Designing a minibinder against a bacterial DNA repair protein

How does a small helical protein grip a surface where oily side chains lie among lysines, glutamines and an arginine? Covering nonpolar groups is generally favorable, but a polar group stripped of water needs a new partner. That is the problem posed by this largely helical site on a bacterial DNA repair protein.

The target sequence is: MKKEMIKNNVTKIHEVGIVYKRKLFDEMITIKSSRDIDTFLRKTIDLEIVDLKEVFWVILLNNSHKILGLSEIGVGDAKGVIVNTIEIFQLAIKTNATSIVICHNHPSGKLVASRQDKSITQKIKQAAELFSIKLLDHIIITSEHYYSFSDDMIL

The starting binder, of 68 residues, is: SDAGLSPEEQEEKAEAEGKLFARLPKKYLQQFGFTEEDAKDPQAKKDNMPKIEKAIILAEAESDAILQ

Predicted structure:
Amino acid sequence: MKKEMIKNNVTKIHEVGIVYKRKLFDEMITIKSSRDIDTFLRKTIDLEIVDLKEVFWVILLNNSHKILGLSEIGVGDAKGVIVNTIEIFQLAIKTNATSIVICHNHPSGKLVASRQDKSITQKIKQAAELFSIKLLDHIIITSEHYYSFSDDMIL
Amino acid sequence: SDAGLSPEEQEEKAEAEGKLFARLPKKYLQQFGFTEEDAKDPQAKKDNMPKIEKAIILAEAESDAILQ
């Protein structure tokens, strides 16, 4: 019987990774406000999906609040998305992130944080503290505007 | 259901859920021997990733059971 010689080229059904790689330190984007987060997201994500389905992202930051990367954590439908909490911490720890920002969109255009949005925010915020990681903000975007938990003082 | 909750009541409930969730991974991490010193050390966090993943899995399952 011939031993299997085929290398692993299997296309995975789901593969998640960092879509934004760190540049040289002098070229890295520094986050100073919620506006900076919104600007970065809109330049980096696929804006065509913002009205179609909920997507959840994490932004990974170093101690100077420079962006290390952006990763897609979950893709849902028009009504919601399941958040992979384990993957958030895998990425943050593997990249030596000391801060994170979580983000998602509302296809409906509604700029109001739901109770579920508030609940997941608190779960991630308080769990991150176990690993010396600070949740800096939760940003909700629509096609034209954004909402910041930090600006609304509910983080 | 969150029908009838004021914004303040929603925030209080969300905070309580977050505290419950954070307490549970801490419990399991302690059982697995993951220390506060490990939590501050980037390499120790990487070396202990399986423990961290397991703690989160168990905490999510227990949190869901409690909140049901």

Every structure and every change in binding described here is predicted, not measured. Each mutant is made from the current lead and compared with it.

Binder A39, in helix 2, makes a backbone hydrogen bond to target S132. What does removing its methyl group with A39G do?

Prediction: The mutant scores above the starting design and becomes the current lead. G39 keeps the bond, while binder P25 loosens against target L130. These contacts do not explain the gain.

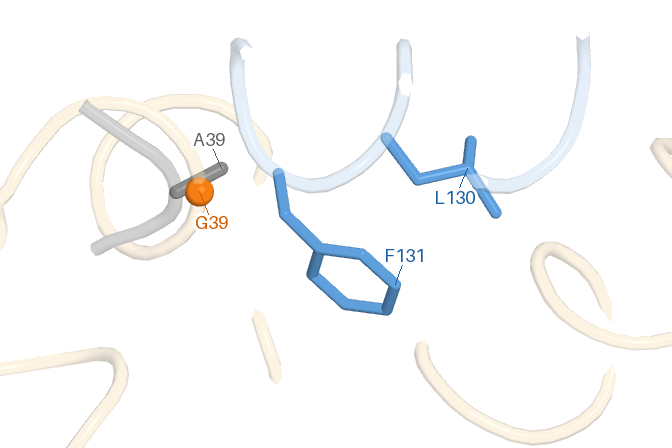
A39G near target L130 and F131, with old side chains gray, new ones orange and target residues blue. Each close-up shows one of several predicted models, with close polar atoms joined by dashes; some don't hold up in repeat predictions, and the text doesn't count them.

Binder K46 lies against target I93 and K94 and hydrogen-bonds to N96, while binder I57 meets target I86. How does K46A/I57V fare?

Prediction: The pair is predicted to be harmful and is dropped. A46 only grazes I93, and V57 only grazes I86. The shorter side chains probably cover too little surface, though either could be responsible.

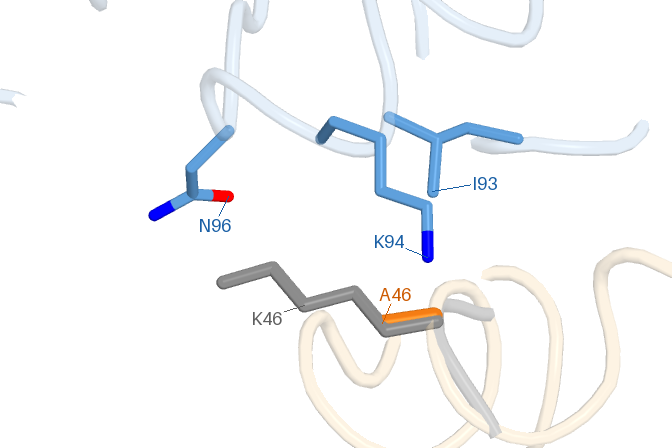
K46A beside target I93, K94 and N96.

Binder G18 skims target Q122, K123 and Q126, binder P25 skims target L130, and binder I52 rests on target F131. What follows from G18R/P25F/I52V?

Prediction: This mutant is superior by the score, and all three substitutions carry forward. R18 meets Q122, V52 retains F131, and F25 spreads over target A127, L130 and F131. Better coverage of this nonpolar patch is a plausible cause, but no substitution is tested alone.

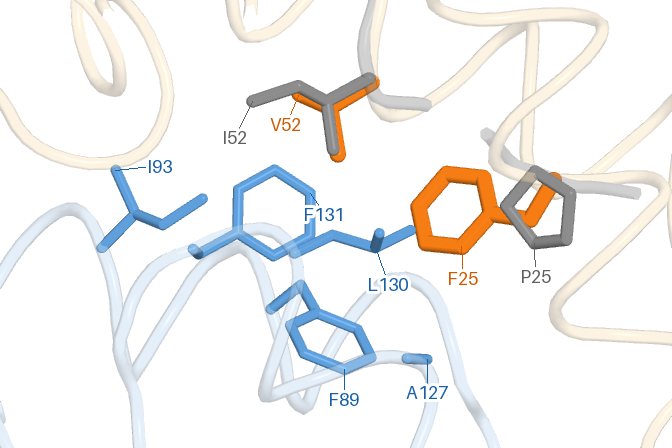
P25F/I52V among target F89, I93, A127, L130 and F131.

Binder F25 now covers that patch, K19 brushes target Q126, and binder E60 hydrogen-bonds to target T85 and forms a salt bridge with K123. What about K19Q/F25W/E60K?

Prediction: It scores below the current lead. Q19 still brushes Q126 and W25 reaches on to target I86 and F89, but K60 has no lasting partner and binder I56 loses target T85 and F89. The charge reversal, or crowding by tryptophan, may outweigh the added contacts.

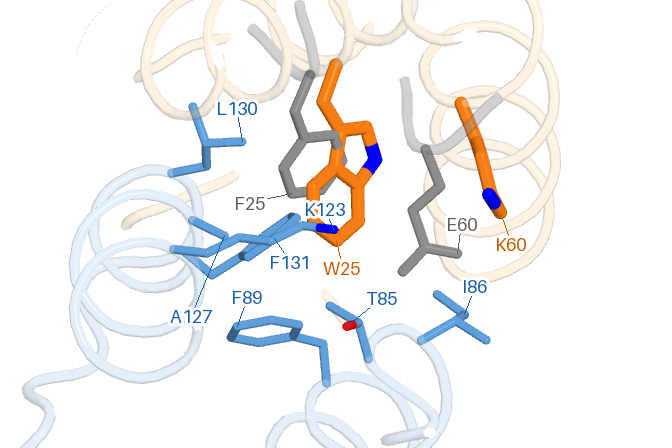
F25W/E60K with target residues including T85, I86, F89 and K123.

Binder R18 leans on target Q122, and F25 on target A127, L130 and F131. Where does R18G/F25L land?

Prediction: It is predicted to improve binding and becomes the current lead. L25 covers the same patch, G18 makes only light contact, and binder D2 and Q10 gain polar links to target R115 and K118. Leucine appears sufficient here, although removing the arginine may also contribute.

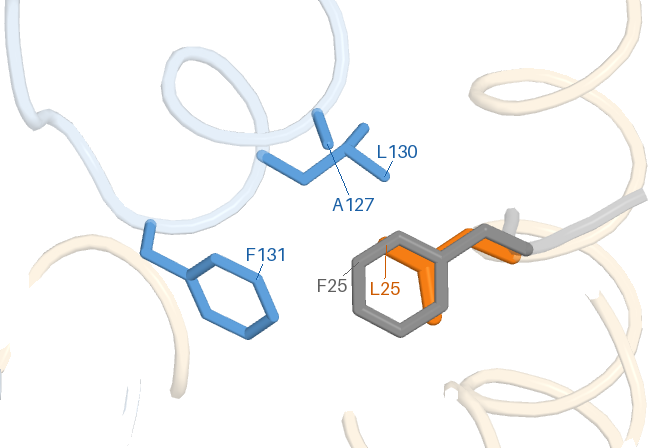
F25L against target A127, L130 and F131.

Binder K13 sits against the likewise positive target R115, binder V52 touches target F131, and binder L58 has no regular target partner. Does K13E/V52I/L58E matter?

Prediction: The combination is predicted to be harmless, and the current lead stays. E13 forms a salt bridge with R115, I52 keeps F131, and E58 remains unengaged. Water may compete well enough to make the new charge pair worth little.

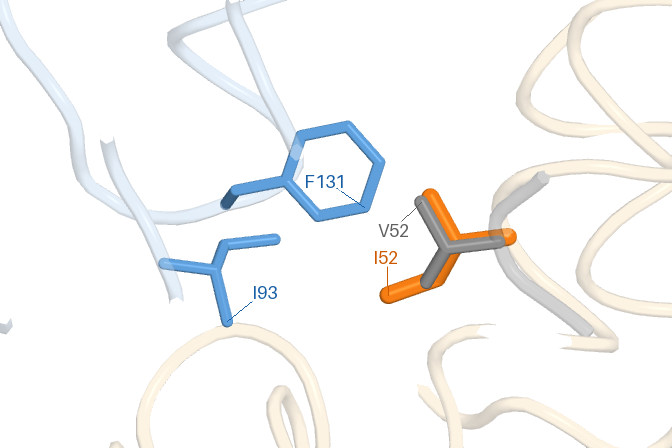
V52I beside target I93 and F131.

In the binder's loops, D2 forms a salt bridge with target R115 and F34 touches target F131. What does D2Q/F34L change?

Prediction: The score is about the same, so neither is kept. Both positions lose their contacts, suggesting that these loop interactions are dispensable.

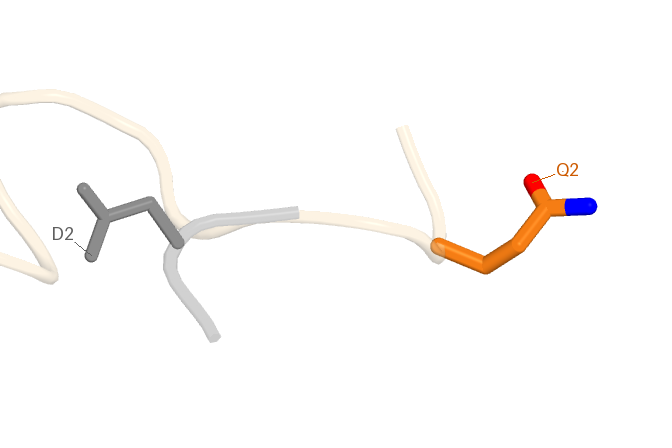
D2Q, with the old binder laid onto the new pose and no target residue near enough to draw.

Binder Q10 touches target R115 and hydrogen-bonds to K118, while binder F21 lies on target K123 and A127. How does Q10E/F21M compare?

Prediction: It scores about level with the current lead, which stays. E10 gains a salt bridge to K118, M21 loses A127, and binder E60 parts from K123. These changes may cancel, or each may be small.

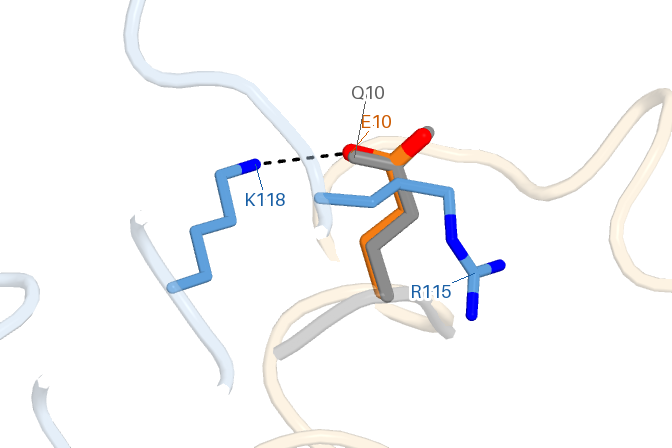
Q10E beside target R115 and K118.

Binder K26 rests on target L130. What happens when K26F puts an aromatic ring there?

Prediction: The substitution is predicted to be harmless but is not adopted. F26 touches the same leucine, so the hydrocarbon stem of lysine probably serves just as well.

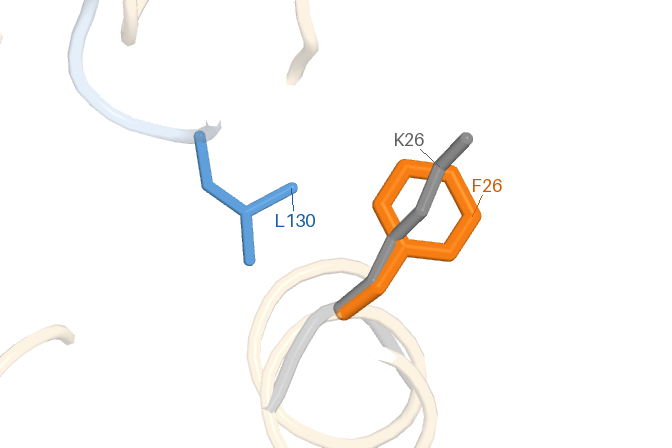
K26F against target L130.

Binder I56, in helix 3, nestles against target T85, I86 and F89. What is the effect of I56V?

Prediction: The mutant scores far below the current lead, and no reliable bound arrangement emerges. Valine is only one carbon smaller, which suggests that a close fit matters here, though there are no trustworthy new contacts to inspect.

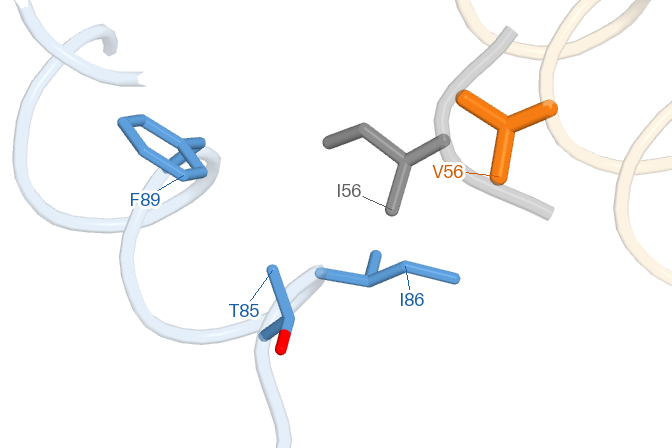
I56V laid onto the earlier pose, with target T85, I86 and F89.

Binder M49 lies across target Q90, I93 and K94. What is the effect of M49K?

Prediction: It is predicted to impair binding severely. The binder shifts, K49 finds no stable contact, and binder K46 comes away from I93 and K94. A positive charge probably suits neither the oily isoleucine nor the neighboring target lysine.

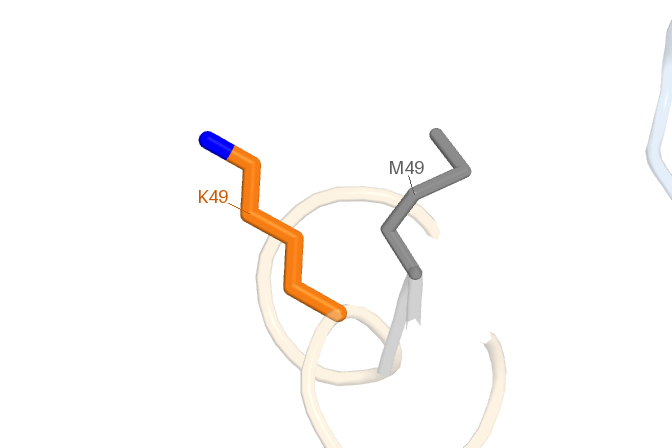
M49K, with the old binder laid onto the new pose and no target residue within drawing range.

Binder E17 hydrogen-bonds to target S119, M49 spans target Q90, I93 and K94, and V52 meets target F131. What comes of E17P/M49S/V52M?

Prediction: This mutant is inferior by the score. M52 adds target F89 and Q90, but S49 disengages and P17 scarcely reaches S119. Losing methionine's nonpolar reach would fit both results at position 49, although proline may also disturb helix 1.

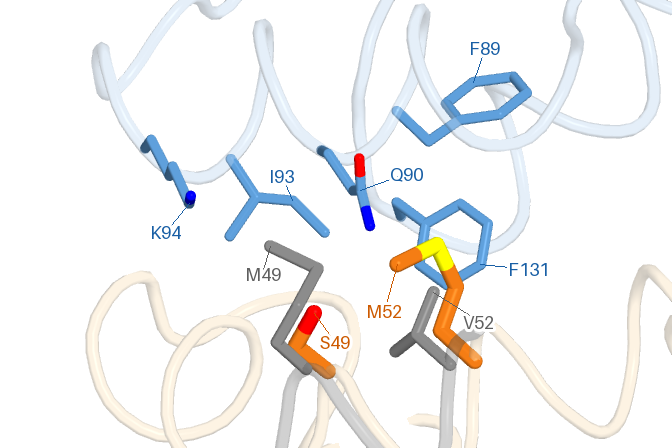
M49S/V52M among target F89, Q90, I93, K94 and F131.

Binder G18 lightly touches target Q122, K123 and Q126, while binder K46 engages target I93, K94 and N96. How does G18S/K46L turn out?

Prediction: It is predicted to be very harmful, and the binder cannot be placed with confidence. Leucine, like alanine earlier, cannot supply the side-chain hydrogen bond to N96, but the serine may share the blame.

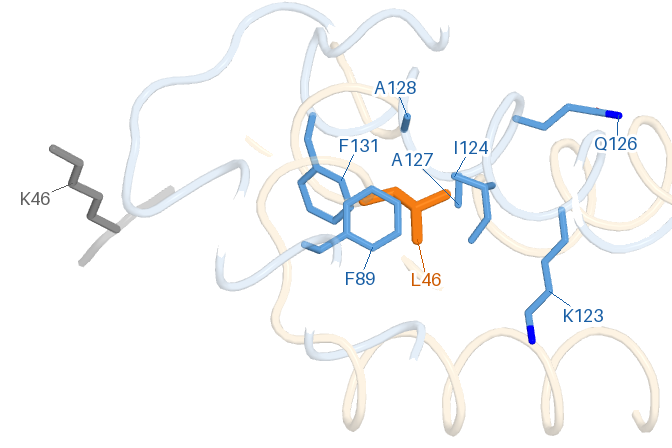
K46L laid onto the earlier pose, with target residues including F89, K123, A127 and F131.

Binder L5 has no lasting target contact, G18 skims the helix around target K123, and binder L25 covers target A127, L130 and F131. What should we expect of L5V/G18S/L25I?

Prediction: It scores below the current lead. V5 stays free and S18 gains a hydrogen bond to target Q126, but I25 keeps only L130, and binder Q10 and E11 lose contacts with target K118. Isoleucine's branching may fit the patch poorly, or serine may nudge helix 1.

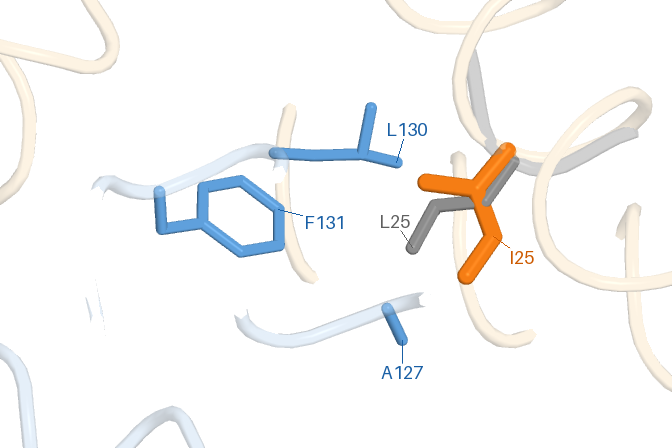
L25I with target A127, L130 and F131.

Binder F21 contacts target K123 and A127, and its neighbor A22 contacts target Q126. What does F21Y/A22K bring?

Prediction: The score hardly moves, and the current lead stands. Y21 keeps both partners, and K22 adds target L130 and a salt bridge to E129. Lost backbone hydrogen bonds from binder E15 and K19 to Q126 may offset this.

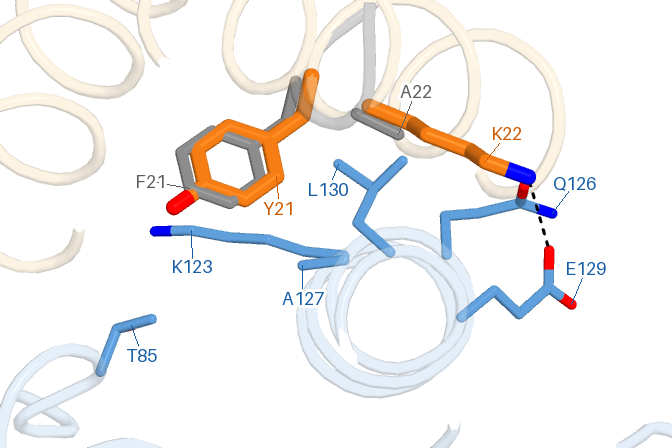
F21Y/A22K near target K123, Q126, A127, E129 and L130.

Binder D2 pairs its charge with target R115. How does the nonpolar replacement D2L do?

Prediction: It is predicted to be harmless and is not retained. L2 lies against R115 without a salt bridge, again suggesting that this charge pair contributes little.

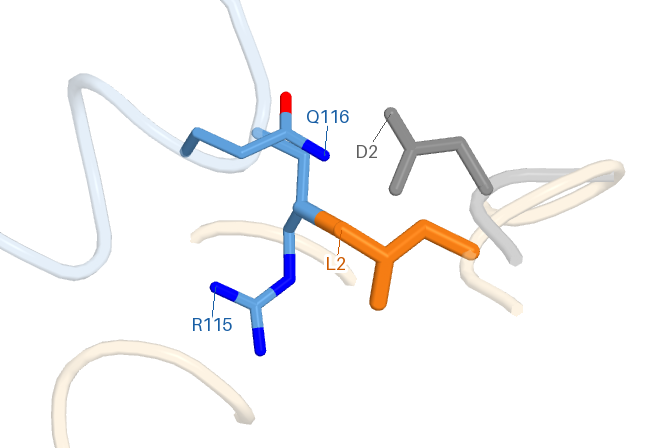
D2L near target R115 and Q116, with the old binder laid onto the new pose.

Binder L5 is unengaged, while E11 touches target I154 and forms a salt bridge with K118. Where does L5E/E11D fall?

Prediction: It roughly ties with the current lead, which stays. E5 gains a salt bridge to target R115, while D11 keeps its bridge but loses I154. Rearranging charges here seems to matter little.

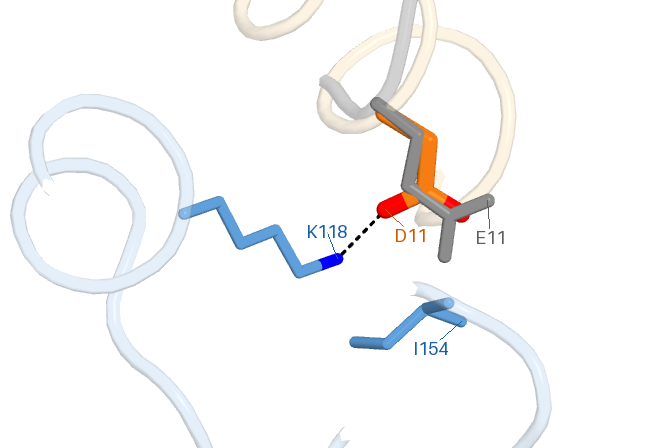
E11D beside target K118 and I154.

Binder K19 makes a backbone hydrogen bond to target Q126, and binder F21 rests on target K123 and A127. What results from K19Q/F21E?

Prediction: The pair is predicted to be harmless and is not carried forward. Q19 preserves the backbone bond. E21 gives up A127 and pairs with K123 as binder E60 lets go, apparently trading one salt bridge for another.

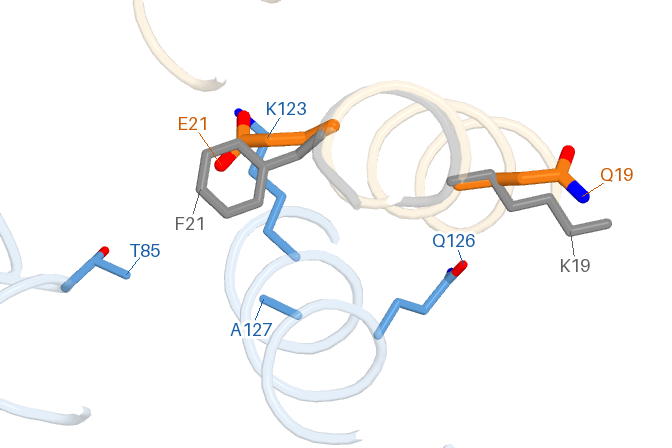
K19Q/F21E near target T85, K123, Q126 and A127.

The best design overall carries P25L/A39G/I52V, scores far above the start and has a confidently predicted interface. Its sequence is: SDAGLSPEEQEEKAEAEGKLFARLLKKYLQQFGFTEEDGKDPQAKKDNMPKVEKAIILAEAESDAILQ

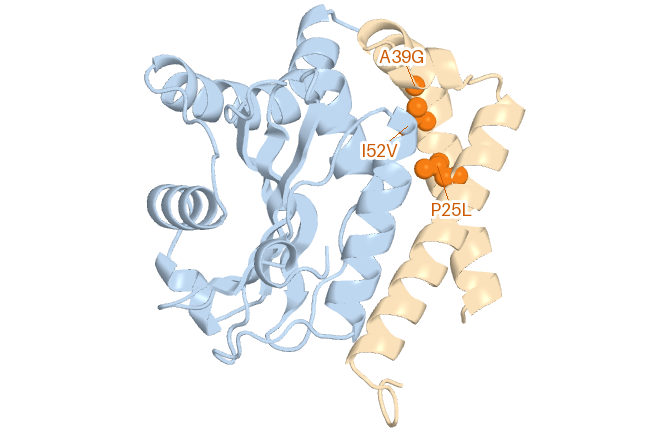
The final complex, with the target pale blue, the binder pale orange and side chains that differ from the start as orange spheres.

What, then, does this target want? The predictions favor closely fitted nonpolar side chains, most clearly binder I56 against target T85, I86 and F89, and binder M49 across target Q90, I93 and K94. They also favor glycine at binder position 39, for unclear reasons. On the weaker evidence of combined substitutions, they favor binder L25 over target A127, L130 and F131, lysine at 46 to reach target N96, glutamate at 60 by target T85, glycine at 18, and valine or isoleucine at 52.

Binder positions 21 and 26 tolerate variety, and extra salt bridges to target R115 or K118 bring no predicted gain. The changes to avoid are shortening I56 or putting lysine at 49 and, less certainly, replacing K46 or placing serine at 18.